# Fitting a nanobody to YbeY

The target is the rRNA maturation RNase YbeY from Candidatus Curtissbacteria, possibly a single domain of it: MVRVLITTESQYPIDQKVVKKAIFDTLKRCKIKGDYEISVLVAGKKKMLDLSRKYLKDNSLHEVLAFSQEESGGSFGKPRDNVLRLGDVVLCWPEVLKCASCDGVETDDEVYLLTTHAVLHLLGEHHD

The binder starts as this nanobody: EVQLVESGGGLVRAGGSLRLSCAASLRGVNARNVEYGWFRQDPGKEREFVAAITIRFGDTSYPDSVKGRFTISKDNARNAVYLQMNNLKPEDTAVYYCAVSSNIYSFGGNYDYWGQGTQVTVSS

Modelled complex:
């Protein structure tokens, strides 16, 4: 079971079902077992630039960032499960729109690709 | 129109190294949103997945049989993908094929386009 916590800055009209599908599909493809939690923030340019400067030490604007997060702790609820916290994904909505336009694909397709990439990053560079 | 040409195969002693190249012409496909794969095949057997890389993101995948010994890489400027094979074993002897999928994140799944293959022979 995967808990996906999605937060949007402002009124960015992301389809949250697409984000969840990308996460579920990626975990299934990688044959990841157990219970997971992942947070997704849909942010604007300013927030994304701040994160790039703070964590990547650059001024580049990114479409997506992923931050792995390891935390032991119980999920709220019963019974108690072993919950793996995958970390945080940040999508830059203006850059998602720009990239979808440049690639000639629907915005939802771009969201799916970027979210898939971010989840693979959280799982590590060399998954099979 | 997609055309893939492998090169760099040959004969090498066990423990040696080879570097395979895949030169691609990707007319009619979005070159940014593709995945390359390397596969190998012994006569009479099914093709075996060896490595994959997404062009847009550089995400890679390897089976356990080659992990740590083989490295896939890309050169976007040349539309080329490479397979560095180190610490080669006789079991690595096969015809190696480059493949492309327009459905990225296939990682050993179905690929749309295939090269003609290049022979790699590892002697004891």
């Amino acid at each position: 079971m995967v808990r996906v916590l999605i937060t949007t800055e402002s009124q960015y009209p992301i389809d949250q079902k697409v984000v969840k599908k990308a996460i579920f599909d990626t975990l299934k493809r990688c044959k990841i077992k157990g219970d997971y939690e992942i947070s997704v923030l849909v942010a604007g340019k300013k927030k994304m630039l701040d994160l790039s400067r703070k964590y990547l030490k650059d001024n580049s604007l990114h479409e997506v960032l992923a931050f792995s997060q390891e935390e032991s702790g119980g999920s709220f609820g019963k019974p108690r499960d072993n919950v793996l916290r995958l970390g945080d994904v940040v999508l830059c909505w203006p850059e998602v729109l720009k990239c979808a336009s440049c690639d000639g694909v629907e915005t939802d397709d771009e969201v799916y690709l970027l979210t898939t990439h971010a989840v693979l990053h959280l799982l590590g560079e060399h998954h099979d | 129109e997609v055309q893939l040409v492998e090169s760099g195969g040959g004969l090498v002693r066990a423990g040696g190294s080879l570097r395979l190249s895949c030169a691609a012409s990707l007319r009619g496909v979005n070159a940014r949103n593709v995945e390359y794969g390397w596969f190998r095949q012994d006569p009479g057997k099914e093709r075996e997945f060896v490595a994959a890389i997404t062009i847009r993101f550089g995400d890679t995948s390897y089976p356990d049989s080659v992990k740590g010994r083989f490295t896939i890489s890309k050169d976007n400027a040349r539309n080329a993908v490479y397979l560095q094979m180190n610490n080669l074993k006789p079991e690595d002897t096969a015809v190696y094929y480059c493949a492309v999928s327009s459905n990225i994140y296939s990682f050993g799944g179905n690929y749309d386009y295939w090269g003609q293959g290049t022979q790699v022979t590892v002697s004891s």

The site is mostly helical, running from target Thr26 to Cys30 and from Cys99 to Leu120, with Glu63 on a nearby loop. Numbering is sequential along each chain, not by an antibody scheme. All structures and outcomes here come from computation, with nothing measured in the laboratory.

Each round is compared with the reference, the best design so far. Initially that is the starting nanobody, which has no reliably predicted position on the target.

## The CDR2 loop

What happens when R56S/F57D/D59S/S61W rewrites four CDR2 residues, none with an assignable contact? The variant scores below the reference. It also lacks a dependable pose, so contacts cannot explain the drop.

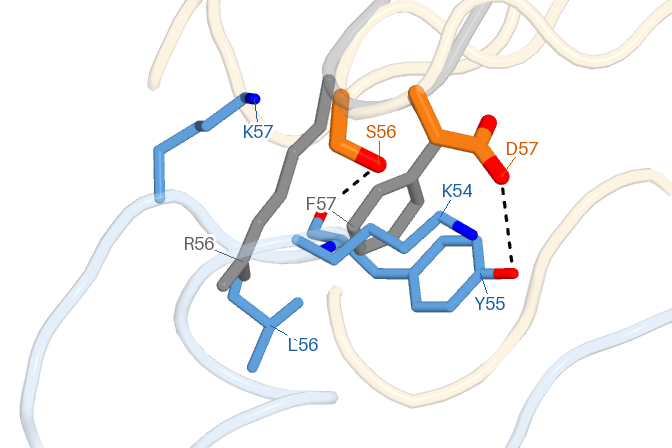
R56S and F57D near target Lys54 to Lys57, with the old binder laid onto the new pose; old side chains are gray, new ones orange and target residues blue. The close-ups each come from a single predicted structure, whose polar contacts are dashed; the description keeps to bonds found in a majority of the models.

How does D59E fare, keeping the charge of the unplaced Asp59 while adding a carbon? It too scores below the reference. The pose stays uncertain, and the starting design is kept.

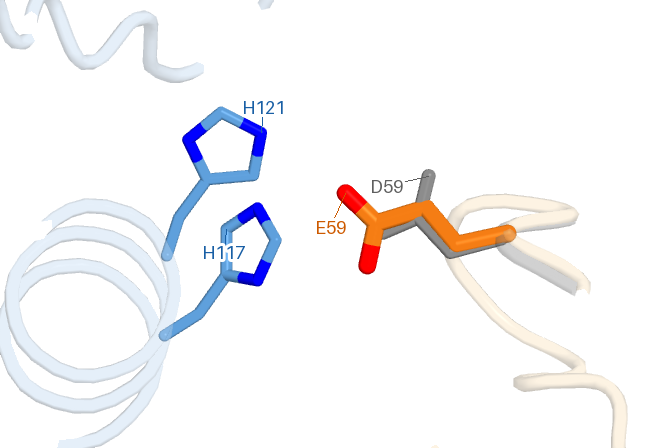
D59E near target His117 and His121, with the old binder laid onto the new pose.

## CDR1 and CDR3 together

What about N33F/V34I/N103D, which makes two CDR1 residues more hydrophobic and adds an acid to CDR3, all at positions without known partners? This scores above the reference and replaces it. A pose emerges, with Phe33 against target Asp103, Val105 and Leu113, while the binder's Ile34 and Asp103 make no lasting contact. The ring may supply a hydrophobic foothold, though the three changes share the credit.

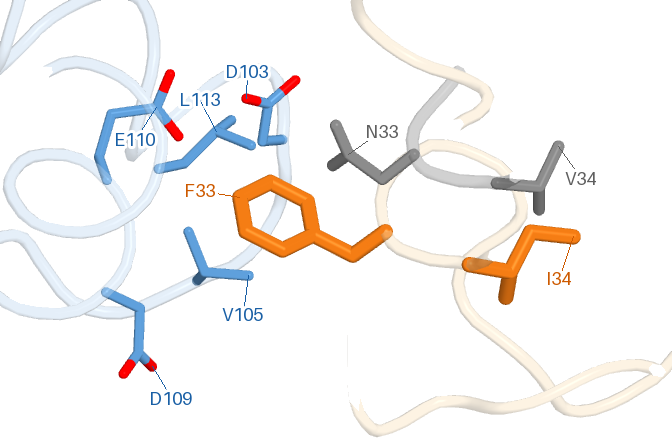
N33F and V34I with target Asp103, Val105, Asp109, Glu110 and Leu113.

Where does F33G/R56F/T60G/Y105R lead? Besides Phe33, it replaces Arg56, which lies against target Leu113 and forms salt bridges with Glu63, Asp103 and Glu110, and Thr60, which grazes target His127. It also replaces Tyr105, which covers target Leu113, Thr116 and Leu120 and hydrogen-bonds through its backbone to Arg29.

The result falls far below the reference, and the pose becomes unreliable. Losing two rings and a well-paired charge at once is the likely cause.

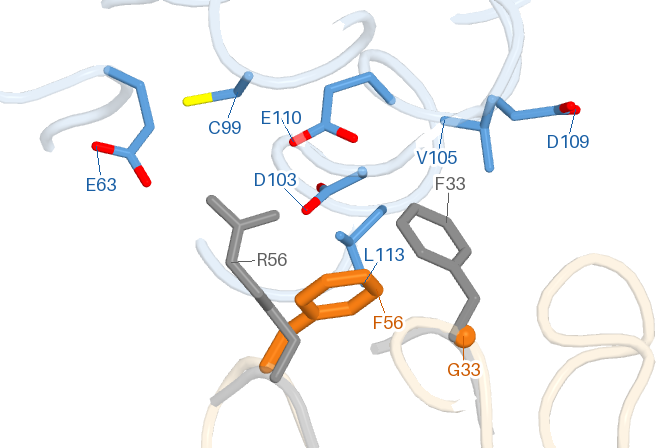
R56F and F33G near target Glu63, Asp103, Glu110 and Leu113, with the variant laid onto the earlier pose.

And Y105F alone, which removes just the hydroxyl from the ring over target Leu113, Thr116 and Leu120? It scores far below the reference, with no dependable pose. The hydroxyl seems to matter, although it has no identified partner.

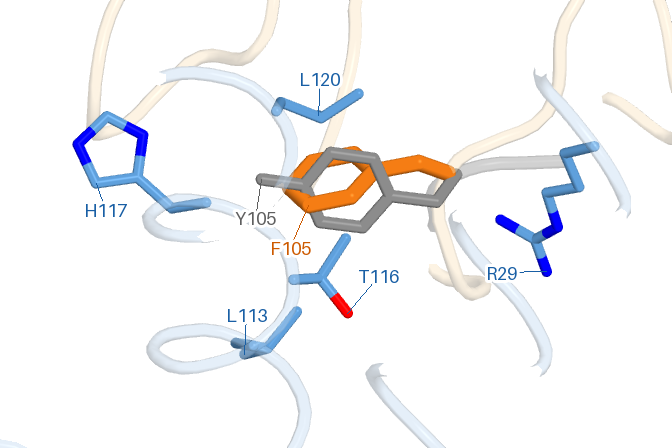
Y105F with target Arg29, Leu113, Thr116, His117 and Leu120.

How does F33L compare, putting a branched side chain where the ring meets target Asp103, Val105 and Leu113? It scores above the reference and is carried forward. Leu33 keeps target Asp103 and Leu113 but loses Val105, and binder Arg56 leaves Leu113. Fewer contacts do not explain a gain, but an aromatic ring appears optional here.

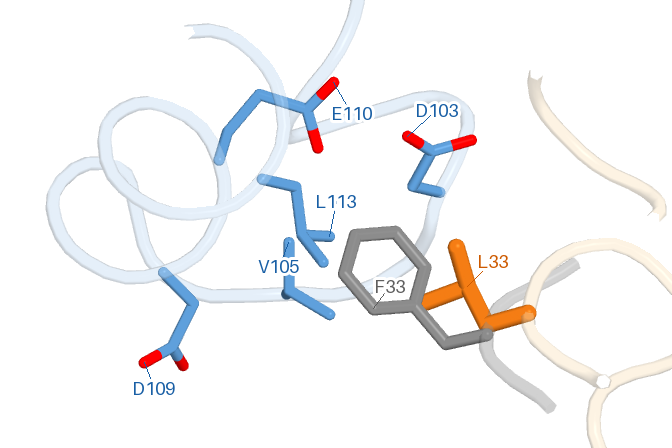
F33L with target Asp103, Val105, Asp109, Glu110 and Leu113.

## CDR3 and its neighbours

What does F107M do to a CDR3 residue that only brushes target Leu120? The variant scores about level with the reference, which stays. Met107 rests against target Arg29 instead, perhaps trading one modest contact for another.

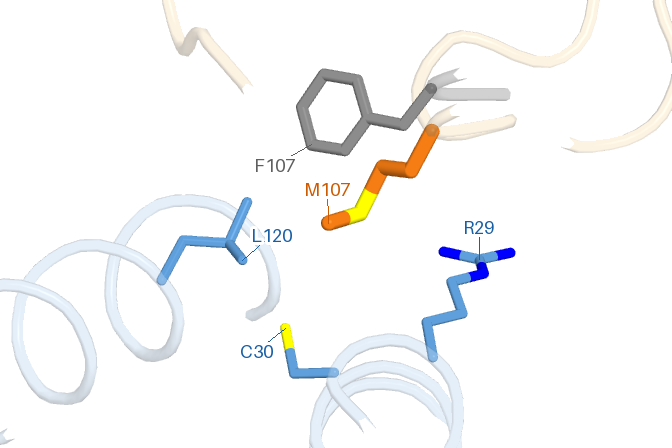
F107M with target Arg29, Cys30 and Leu120.

What follows from L33F/Y36M/T54N/I104P? Leu33 touches target Asp103 and Leu113, Ile104 also touches Leu113, and Tyr36 and Thr54 have no steady partners.

The combination scores above the reference and takes over. Phe33 now spans target Asp103, Val105, Asp109, Glu110 and Leu113. Pro104 keeps Leu113, Asn54 skims it, and Met36 stays clear. Binder Arg32, Arg56 and Tyr105 gain packing against target Asp103, Leu113 and His117, respectively. Proline may stiffen CDR3 into a closer fit, but no change is isolated, so this does not rank phenylalanine over leucine.

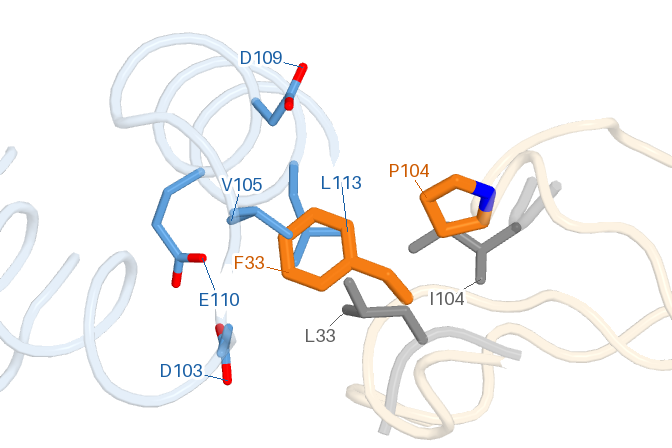
L33F and I104P with target Asp103, Val105, Asp109, Glu110 and Leu113.

What comes of S102R, at a CDR3 serine with no steady target contact? It scores above the reference and is kept. Arg102 makes no steady contact either, so any benefit is presumably indirect, through loop shape or overall charge.

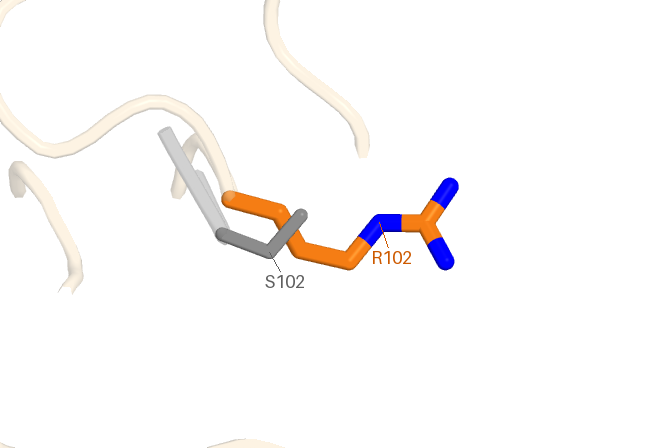
S102R, with no target residue close enough to be drawn.

How does Y105F behave in this background, where the tyrosine also reaches target His117? It again lands far below the reference. This time Phe105 keeps all the packing and the backbone bond to target Arg29. The contacts leave the penalty unexplained, though a partly polar ring may suit the neighbourhood of target Thr116 and His117.

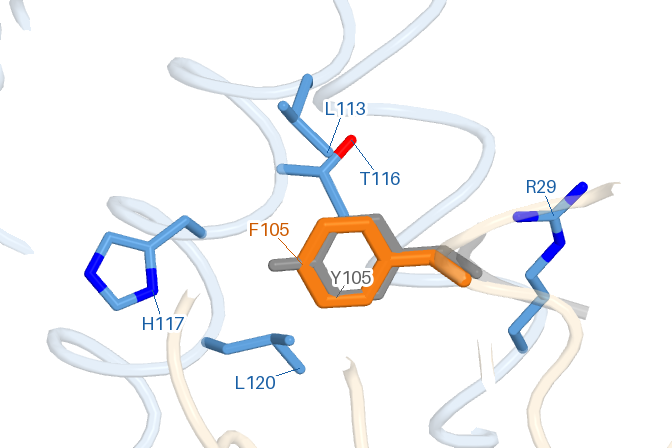
Y105F with target Arg29, Leu113, Thr116, His117 and Leu120.

## The charged residues

What if D59Y replaces the CDR2 aspartate that hydrogen-bonds to target His117 and touches Leu120? The design scores far below the reference and loses its reliable pose. Since glutamate also did worse earlier, the position may need aspartate's short reach.

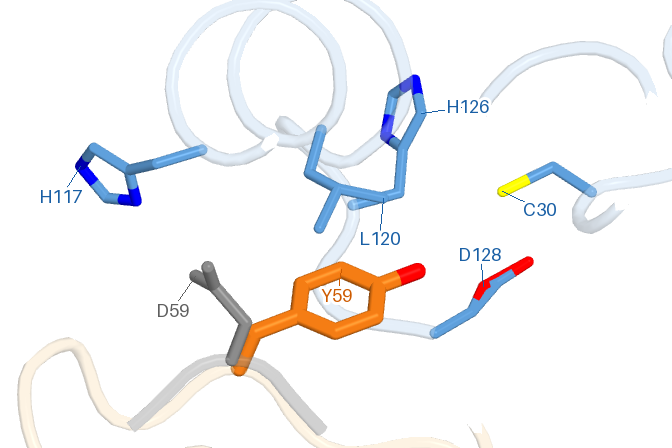
D59Y with target Cys30, His117, Leu120, His126 and Asp128.

What is the effect of R56Q/T60D/F107L? Arg56 holds its salt bridges and touches target Leu113, Thr60 grazes target His127 and Asp128, and Phe107 now lies against target Arg29, Cys30 and Leu120.

The variant comes in far below the reference. Gln56 only skims target Asp103 and Leu113, Asp60 has no steady contact, and Leu107 retains just Arg29. Neutral glutamine cannot form salt bridges with the acidic patch, a plausible cause, although the other changes may contribute.

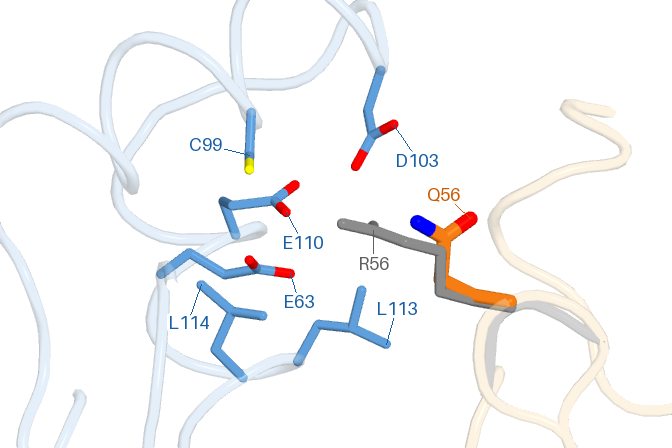
R56Q with target Glu63, Cys99, Asp103, Glu110, Leu113 and Leu114.

How about F33I/R56N/D103S/Y105M? It alters the two rings flanking target Leu113, the arginine at the acidic patch, and binder Asp103, which by now forms a salt bridge with target Arg29. This scores far below the reference, with no trustworthy pose. Stripping two charges and two rings probably removes too much support, but their shares cannot be separated.

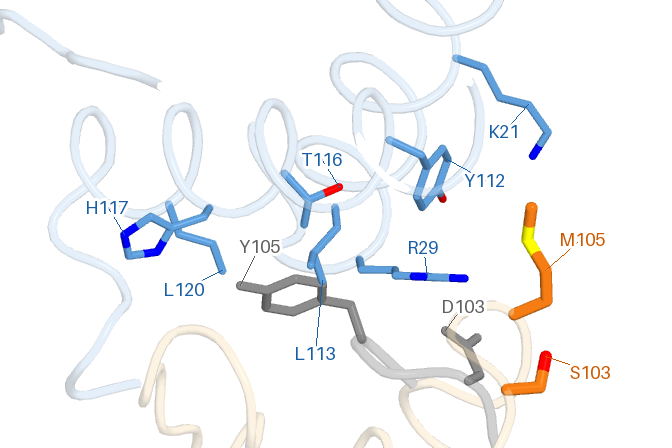
Y105M and D103S near target Arg29, Leu113, Thr116, His117 and Leu120, with the variant laid onto the earlier pose.

## The side chains around Arg29 and Leu113

What does F107M do now that Phe107 sits against target Arg29, Cys30 and Leu120? It scores above the reference and is adopted. Met107 gives up Cys30 but holds both Arg29 and Leu120, whereas earlier it reached only Arg29. Its flexible chain may fit between them better in this background.

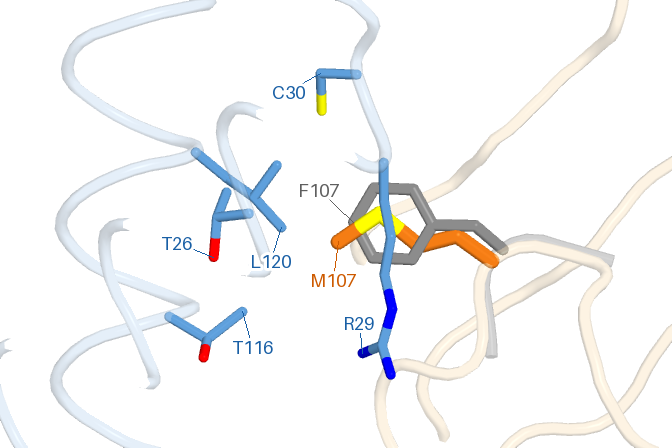
F107M with target Thr26, Arg29, Cys30, Thr116 and Leu120.

What results from F33Y/N54S/Y105F? Phe33 currently packs against target Val105, Asp109 and Leu113, Asn54 skims Leu113, and Tyr105 keeps its contacts from Leu113 to Leu120 and with Arg29.

The variant scores far below the reference. Tyr33 adds hydrogen bonds to target Glu110 and the backbone of Asp109, Ser54 loses touch, and Phe105 preserves the tyrosine's contacts. Y105F is the likeliest cause given its earlier results, so Tyr33 cannot be judged separately.

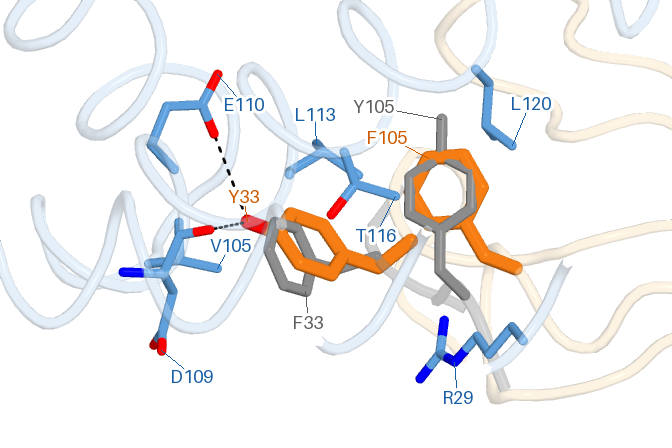
Y105F and F33Y with target Arg29, Val105, Asp109, Glu110, Leu113, Thr116 and Leu120.

## The whole interface

The best design carries N33F/V34I/Y36M/T54N/S102R/N103D/I104P/F107M, scores far above the start and has a confidently predicted interface: EVQLVESGGGLVRAGGSLRLSCAASLRGVNARFIEMGWFRQDPGKEREFVAAINIRFGDTSYPDSVKGRFTISKDNARNAVYLQMNNLKPEDTAVYYCAVSRDPYSMGGNYDYWGQGTQVTVSS

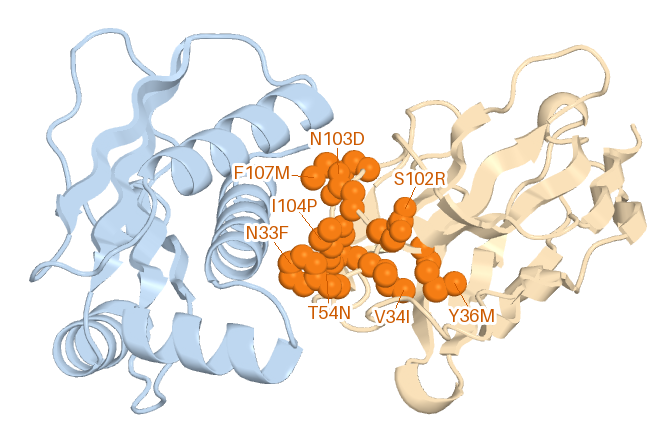
The final complex, with the target pale blue, the binder pale orange and side chains that differ from the start as orange spheres.

The predictions favor a hydrophobic centre around target Leu113, covered by binder Phe33, Phe57, Pro104 and Tyr105. Position 33 suits a sizeable hydrophobic residue, phenylalanine or leucine depending on its surroundings. Position 105 wants tyrosine specifically, and methionine at 107 does best when it reaches both target Arg29 and Leu120.

Around that centre, the models favor complementary polar groups. Binder Arg56 meets target Glu63, Asp103 and Glu110, while binder Arg32 and Asn30 also engage target Asp103. Binder Asp103 pairs with target Arg29, and binder Asp59 bonds to target His117. Arginine at binder position 102 helps without steady contact.

The predictions argue against removing the Tyr105 hydroxyl, enlarging Asp59 or neutralizing Arg56, although Arg56 was only ever changed alongside other residues.